The target is a bacterial DUF1905 domain-containing protein.

Target sequence: MKPYKGKQLLQKLEPRKGAYYYILVPAATVAKMPQQKRTRLLCTIDGKVGYRCGLNHMGDGDFFIIVSTKNLNAIGKKEGDIISFVLTIDENPLGVEMPEVLEALLTQDEDAMSAYNKLTDGKKRSLMYYIIRFKDVDKQVKAATDFLSGRVVPGKKS

Starting minibinder sequence: SELREAFFEYFSIKLRARGVEPTPEILERLYAILIENILKKPLGEILAKIEAEIAALAPPGIPPRPIGRRGRHALLTFQENFEAELDRLRRALQ

A model of the two together, with the target as the first chain:
């Protein structure tokens, strides 16, 4: 899917809606997203800051994403400035970075990839948290293979 | 021009949201502020000047209405045309 990108005048929402800075995302753009209004996104502003975000409904068919004042201050932008943005689909919407060990395993083992893809989002998160509990690469590999084979407590085979 | 048309569309919505009938005379006066400042000030500063003019025209005691979805899309169109015109003017000065 192509990135959604553009420039927008930086504005605040109405005070009734919390007065957040925002980027407008039209209904037609959201309709093309893989999970529509539930799609998790990565927003990059001015090529300088990036953050994970979701879509919020305007109440009339359009959507918006929130832009924090922390991120705006970090790049010297304020109300009235024009910001450039790029929205891409967050392929890891769980907010957890995929461990390198897991990425390598899934790339080289078709059975591991199949097992991983059958997991719910909650179990994918559990897998990632389980792996990163270990600092040693060998232990991380064992943790990943045990989990995907079902050998993790409550036990499973590889 | 495309900028003028987009400006008139957006600011007609803004004026009505503030209880002001958008006559050609009012729209031309506001547009003059934009054109006078397009190469001198950031868009947000120009818009603040224009909002001050609209506030001076607005009936007292009437809170502004939201501009709605049509107004938000008109603003996007206006902003795109503003950027295009500004780029064109800057290139012409080189």
């Amino acid at each position: 899917m192509k990135p959604y990108k553009g420039k927008q005048l930086l504005q605040k929402l109405e005070p009734r809606k919390g007065a957040y800075y925002y980027i407008l995302v039209p209904a037609a753009t959201v309709a093309k997203m893989p999970q529509q209004k539930r799609t998790r996104l990565l927003c990059t502003i001015d090529g300088k800051v990036g953050y994970r975000c979701g879509l919020n409904h305007m109440g009339d068919g359009d959507f918006f994403i929130i832009v924090s004042t922390k991120n705006l201050n970090a790049i010297g932008k304020k109300e009235g400035d024009i910001i450039s943005f790029v929205l891409t689909i967050d392929e890891n919407p769980l907010g957890v970075e995929m461990p390198e060990v897991l990425e390598a395993l899934l790339t080289q083992d078709e059975d591991a990839m199949s097992a991983y893809n059958k997991l719910t989002d909650g179990k994918k998160r559990s897998l990632m948290y389980y792996i990163i509990r270990f600092k040693d690469v060998d232990k991380q590999v064992k943790a990943a293979t045990d989990f995907l084979s079902g050998r993790v407590v409550p036990g499973k085979k590889s | 021009s495309e900028l003028r048309e987009a400006f008139f569309e957006y600011f007609s919505i803004k004026l009505r949201a503030r209880g002001v009938e958008p006559t050609p005379e009012i729209l031309e006066r506001l547009y003059a502020i934009l054109i006078e400042n397009i190469l001198k000030k950031p868009l947000g500063e120009i818009l603040a000047k224009i909002e001050a003019e609209i506030a001076a025209l607005a009936p007292p005691g009437i809170p502004p209405r939201p501009i709605g979805r049509r107004g938000r899309h008109a603003l996007l169109t206006f902003q795109e045309n503003f950027e295009a015109e500004l780029d064109r003017l800057r290139r012409a000065l080189q």

All structures and binding outcomes here are computed predictions, and none has been measured in an experiment.

Should the binder with R69→M, R72→K and E83→Y be considered a gain-of-binding design? No, it is predicted to lose a great deal of binding against the start, which remains the running best. In the binder's fourth helix, R69 forms a salt bridge with target D62, R72 pairs with target D60 and D62 while lying against L24 and M58, and E83 touches target I82. Methionine has no charge and lysine offers fewer hydrogen bonds than arginine, which may weaken the hold on this acidic loop. The design cannot be placed reliably, however, and no single substitution can be blamed.

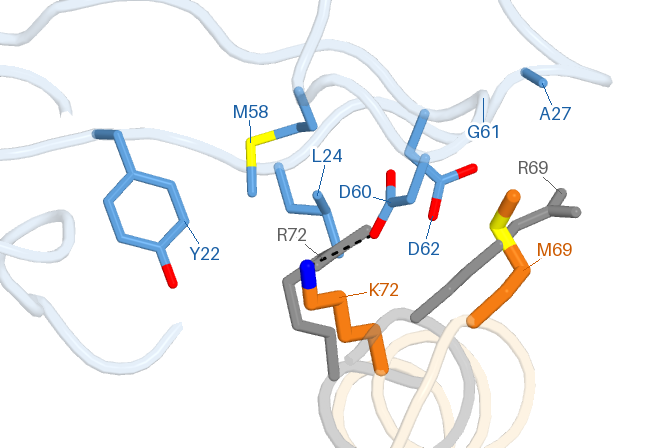
R72→K and R69→M near target L24, M58, D60 and D62, with old side chains gray, new ones orange and target residues blue. Only one of the repeated predictions is pictured each time, with dashes for its possible hydrogen bonds; the text counts only contacts that most of the models share.

Could E83→L boost the binder's affinity for the target? Yes, predicted binding improves, and this design becomes the running best. Leucine keeps the contact with target I82 and adds one with K7. A nonpolar side chain probably suits the surface formed by isoleucine and the hydrocarbon stem of lysine.

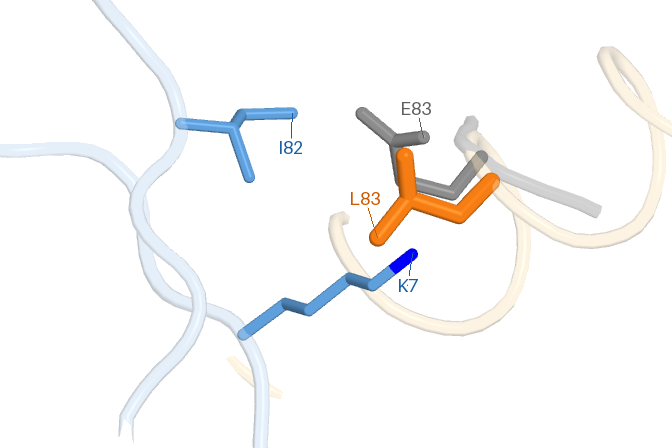
E83→L beside target K7 and I82.

What is the verdict on G44→A: tighter, looser or the same? Looser, by prediction. G44, in the binder's third helix, makes a backbone-to-backbone hydrogen bond with target G80. Alanine rests against G80 without that bond, suggesting that its methyl group keeps the backbones apart.

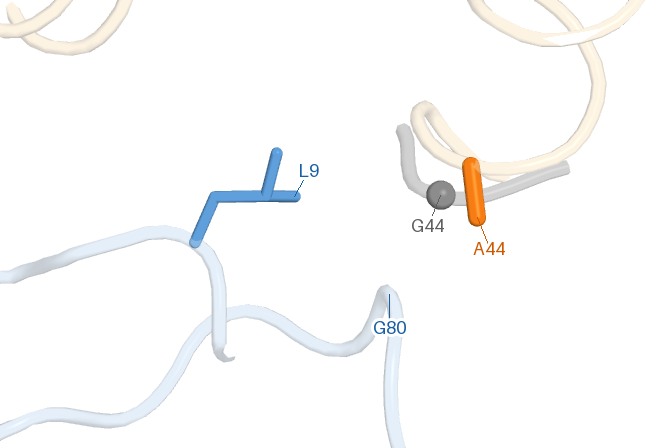
G44→A beside target L9 and G80.

Do R72→I, L76→E and F82→Y add up to a gain of binding? No, a large loss is predicted, with no dependable binding position. Isoleucine cannot make R72's salt bridges, and glutamate puts a charge where binder L76 lies against target Q8 and L24. Either could be costly, whereas binder F82 has no stable contact to lose.

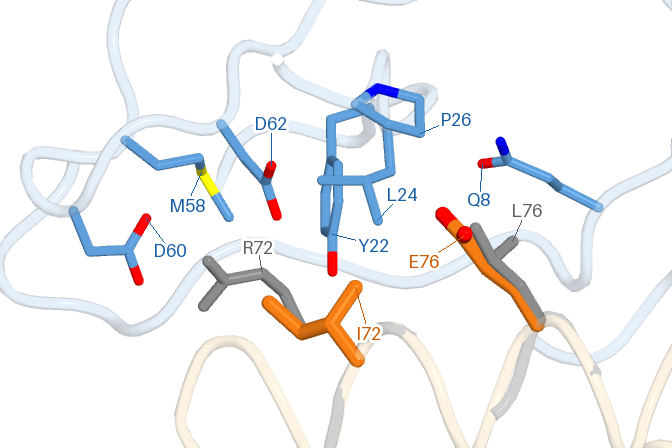
R72→I and L76→E overlaid on the earlier pose, near target Q8, L24, M58, D60 and D62.

Could L83→Y strengthen binding? No, it is expected to reduce it. Tyrosine touches target K7 but gives up I82. Binder L43 also loses contact with target L9, and the hydrogen bonds from binder G44 and Q79 to the target backbone disappear. The ring may be too bulky to fit without disturbing its neighbors.

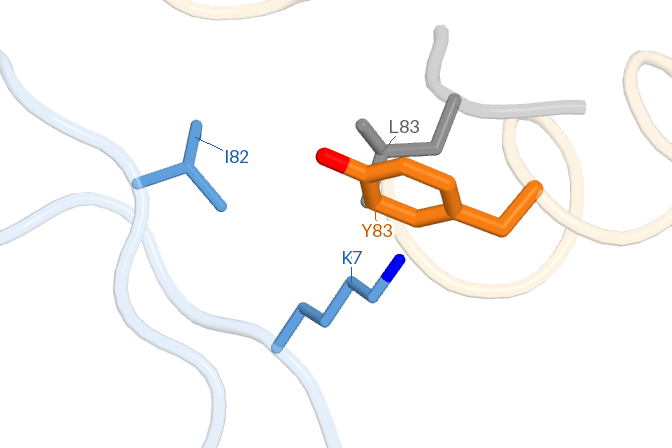
L83→Y beside target K7 and I82.

With L47→V and L83→V, is binding tighter, looser or unchanged? Looser, as modelled. V83 still reaches target K7 and I82, but V47 in the third helix loses leucine's contact with target L9, and binder P66 leaves target E14. Valine's shorter reach is a plausible cause, though the two substitutions cannot be separated.

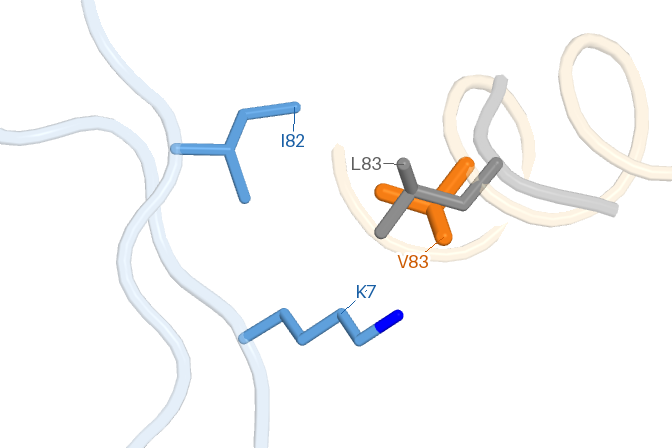
L83→V beside target K7 and I82.

Should L47→I with R69→D count as a gain of binding? No, predicted binding falls sharply. The salt bridge to target D62 gives way to two negative charges close together, which probably repel. Meanwhile, I47 only grazes target L9, and binder L43 and P66 lose their contacts with target L9 and E14, respectively.

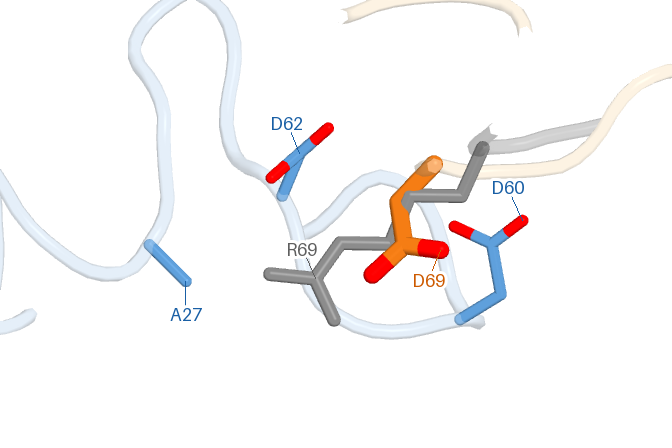
R69→D near target A27, D60 and D62.

Could L43→S raise affinity? No, it is predicted to lower it greatly. Leucine in the third helix sits against target L9, whereas serine touches target I82 instead. A small polar side chain seems a poor replacement on this hydrophobic patch.

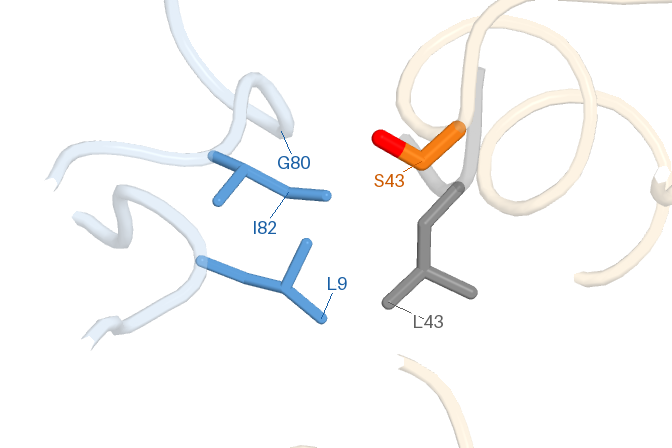
L43→S near target L9, G80 and I82.

Do G44→V and D87→Q make binding tighter, looser or the same? Much looser, by prediction. Valine touches target G80 without glycine's backbone hydrogen bond, and binder L43 comes away from target L9. Neither residue at binder position 87 holds a steady contact, so crowding by the branched valine is the likelier explanation, though it is not tested alone.

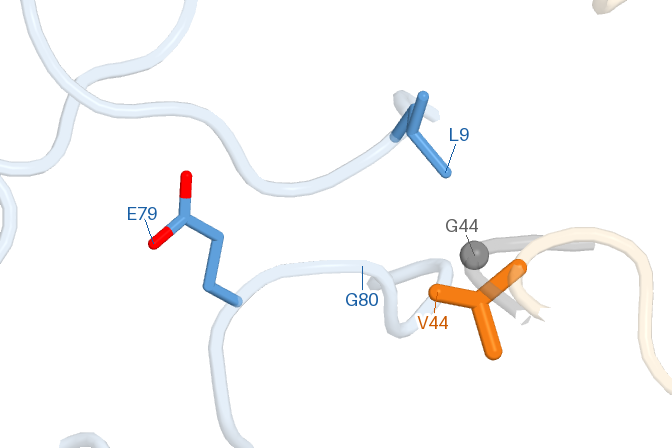
G44→V near target L9, E79 and G80.

Is the design with R72→L, L76→N and L83→I a gain-of-binding variant? No, computed binding is far weaker, and no trustworthy pose emerges. The design removes a charge facing target D60 and D62, puts a polar group where leucine meets target L24, and reshapes the side chain beside target K7 and I82. Their separate effects are unknown.

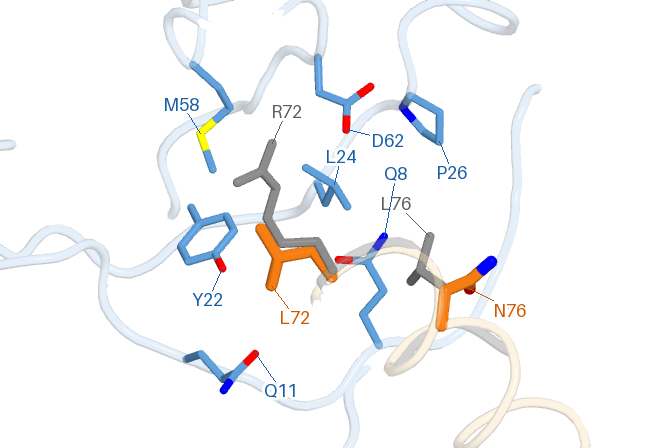
R72→L and L76→N overlaid on the earlier pose, near target Q8, L24, M58 and D62.

Could L43→K, R69→E and H73→R boost binding? No, a steep drop is predicted, and the binder's placement becomes uncertain. Lysine brings charge to the contact with target L9, glutamate reverses the charge facing target D62, and arginine replaces a histidine that hydrogen-bonds to that same aspartate. Any of these could contribute.

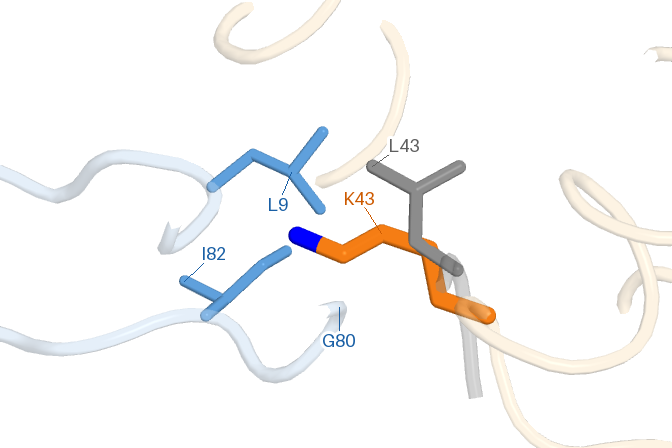
L43→K overlaid on the earlier pose, near target L9, G80 and I82.

What is the verdict on L75→F with Q79→F: tighter, looser or the same? Tighter, as predicted, so both join L83 in the running best. L75 only brushes target Q11, while F75 rests on target L9. F79 keeps glutamine's contacts with target Q8 and L9 and extends to K7 and I82. This broader coverage from the fourth helix apparently outweighs losing Q79's hydrogen bond to the L9 backbone and binder L47's contact with L9. Neither ring can be credited alone.

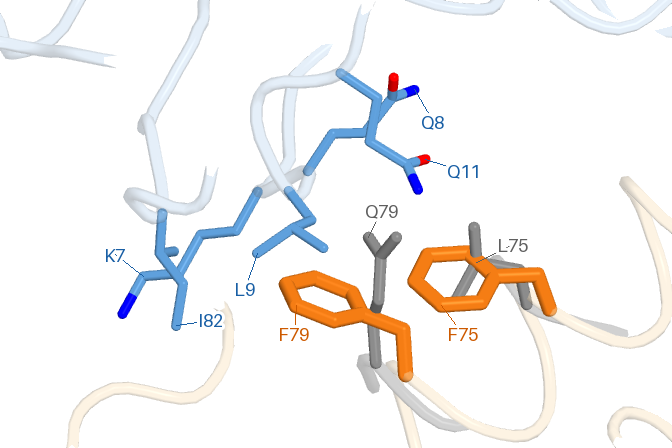
Q79→F and L75→F beside target K7, Q8, L9, Q11 and I82.

Should N81→R be considered a gain-of-binding substitution? No, it brings a large predicted loss. Neither side chain at this fourth-helix position makes lasting contact with the target, yet the binder shifts and its L43 leaves target L9. The local contacts do not explain why.

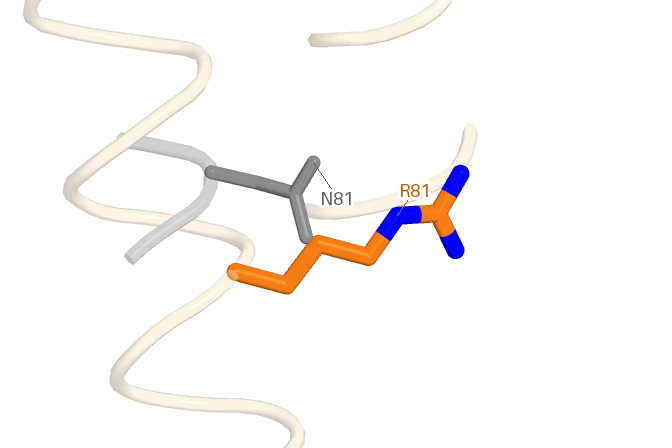
N81→R with the old binder overlaid on the new pose and no target residue close enough to draw.

Could P66→A, L76→Q and F79→R improve affinity? No, it is expected to fall heavily, and the complex cannot be modelled with confidence. In the running best, loop residue P66 skims target E14, L76 lies on target L24, and F79 spans target K7, Q8, L9 and I82. Making the last two positions polar probably sacrifices hydrophobic packing, and arginine may also be repelled by K7.

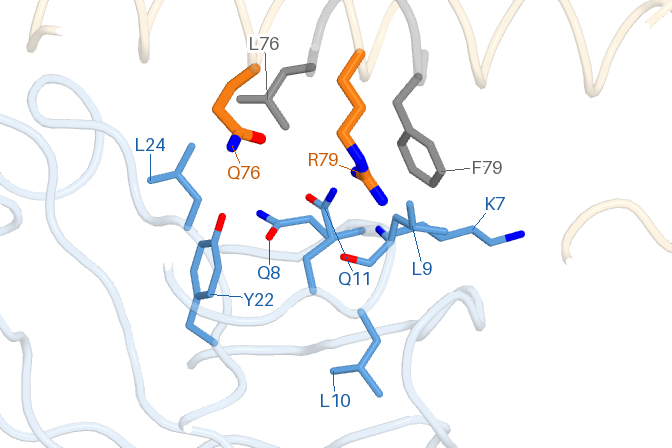
F79→R and L76→Q overlaid on the earlier pose, near target K7, Q8, L9 and L24.

With G44→A, I67→P and R91→E, is binding tighter, looser or unchanged? Tighter, by prediction, and all three enter the running best. Alanine again trades the hydrogen bond to target G80 for simple contact, and binder L43 loses target L9. P67 gives up isoleucine's faint touch on target E14, and binder position 91 has no steady contact before or after. These contacts do not explain the gain. Proline might stiffen the binder's loop, but since G44→A alone hurts an earlier design, the alanine may only be tolerated here.

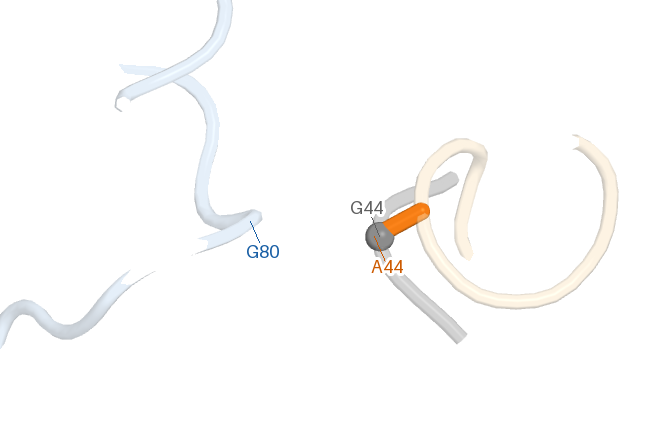
G44→A beside target G80.

Do H73→F and L83→N give a gain of binding? No, the predicted loss is large, with no reliable arrangement of the two proteins. Phenylalanine cannot supply histidine's hydrogen bond to target D62, and polar asparagine is probably less suited than leucine to lying along target K7. Either or both may be responsible.

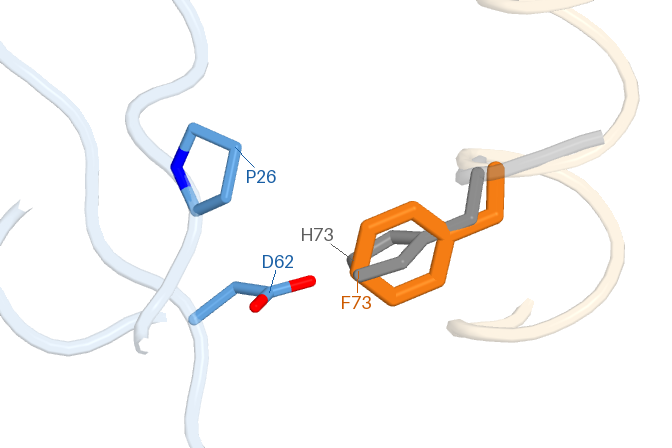
H73→F beside target P26 and D62.

Could L83→F boost binding? No, it is predicted to reduce it greatly. Leucine in the running best contacts target K7, while phenylalanine contacts target I82 instead. Together with the tyrosine result, this suggests that an aromatic ring fits this site poorly, and that being hydrophobic is not enough.

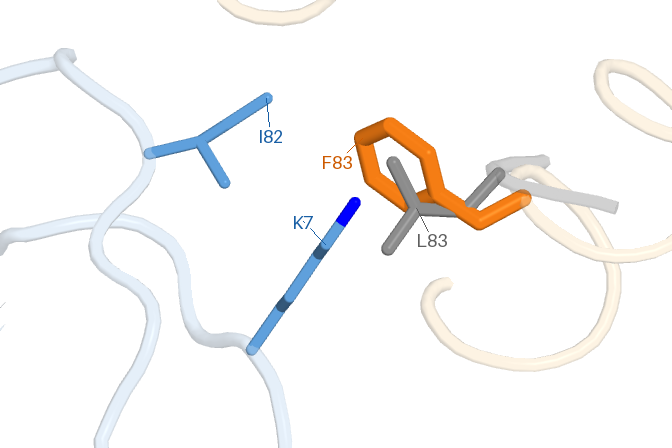
L83→F beside target K7 and I82.

The best design overall carries G44→A, I67→P, L75→F, Q79→F, E83→L and R91→E. It is predicted to bind far better than the start, with a confidently modelled interface.

Final sequence: SELREAFFEYFSIKLRARGVEPTPEILERLYAILIENILKKPLAEILAKIEAEIAALAPPGIPPRPPGRRGRHAFLTFFENFLAELDRLREALQ

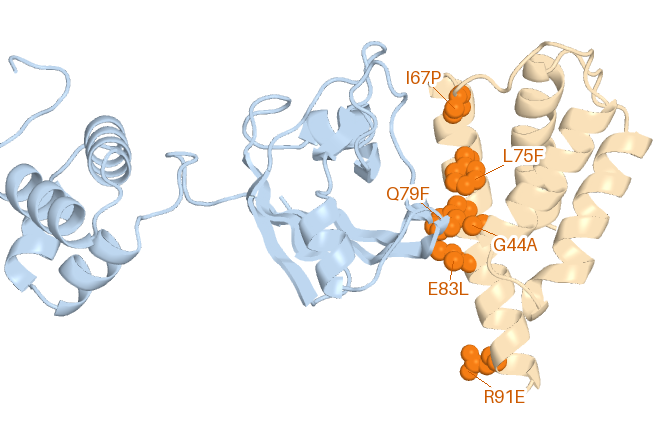
The final complex, with the target pale blue, the binder pale orange and side chains that differ from the start shown as orange spheres.

The predictions favor a binder whose fourth helix serves two kinds of surface. Facing the target's acidic loop at D60 and D62, they favor arginines at binder positions 69 and 72 and a hydrogen-bonding histidine at 73. Along the target's strands, they favor leucine at 76 against Q8 and L24, phenylalanines at 75 and 79 over the patch around L9, and leucine at 83 against K7. Every design that alters position 69, 72, 73 or 76 fares far worse, although each also carries other substitutions. In the third helix, the preference is for leucine at 43, even though its contact with target L9 does not persist, and for a small residue at 44, glycine or alanine depending on the rest of the design.

The predictions argue against negative charge facing target D62, polar replacements for the binder's hydrophobic contacts, aromatic rings at 83 and probably valine at 44. They also disfavor arginine at 81, which shows that a position can matter without steadily touching the target.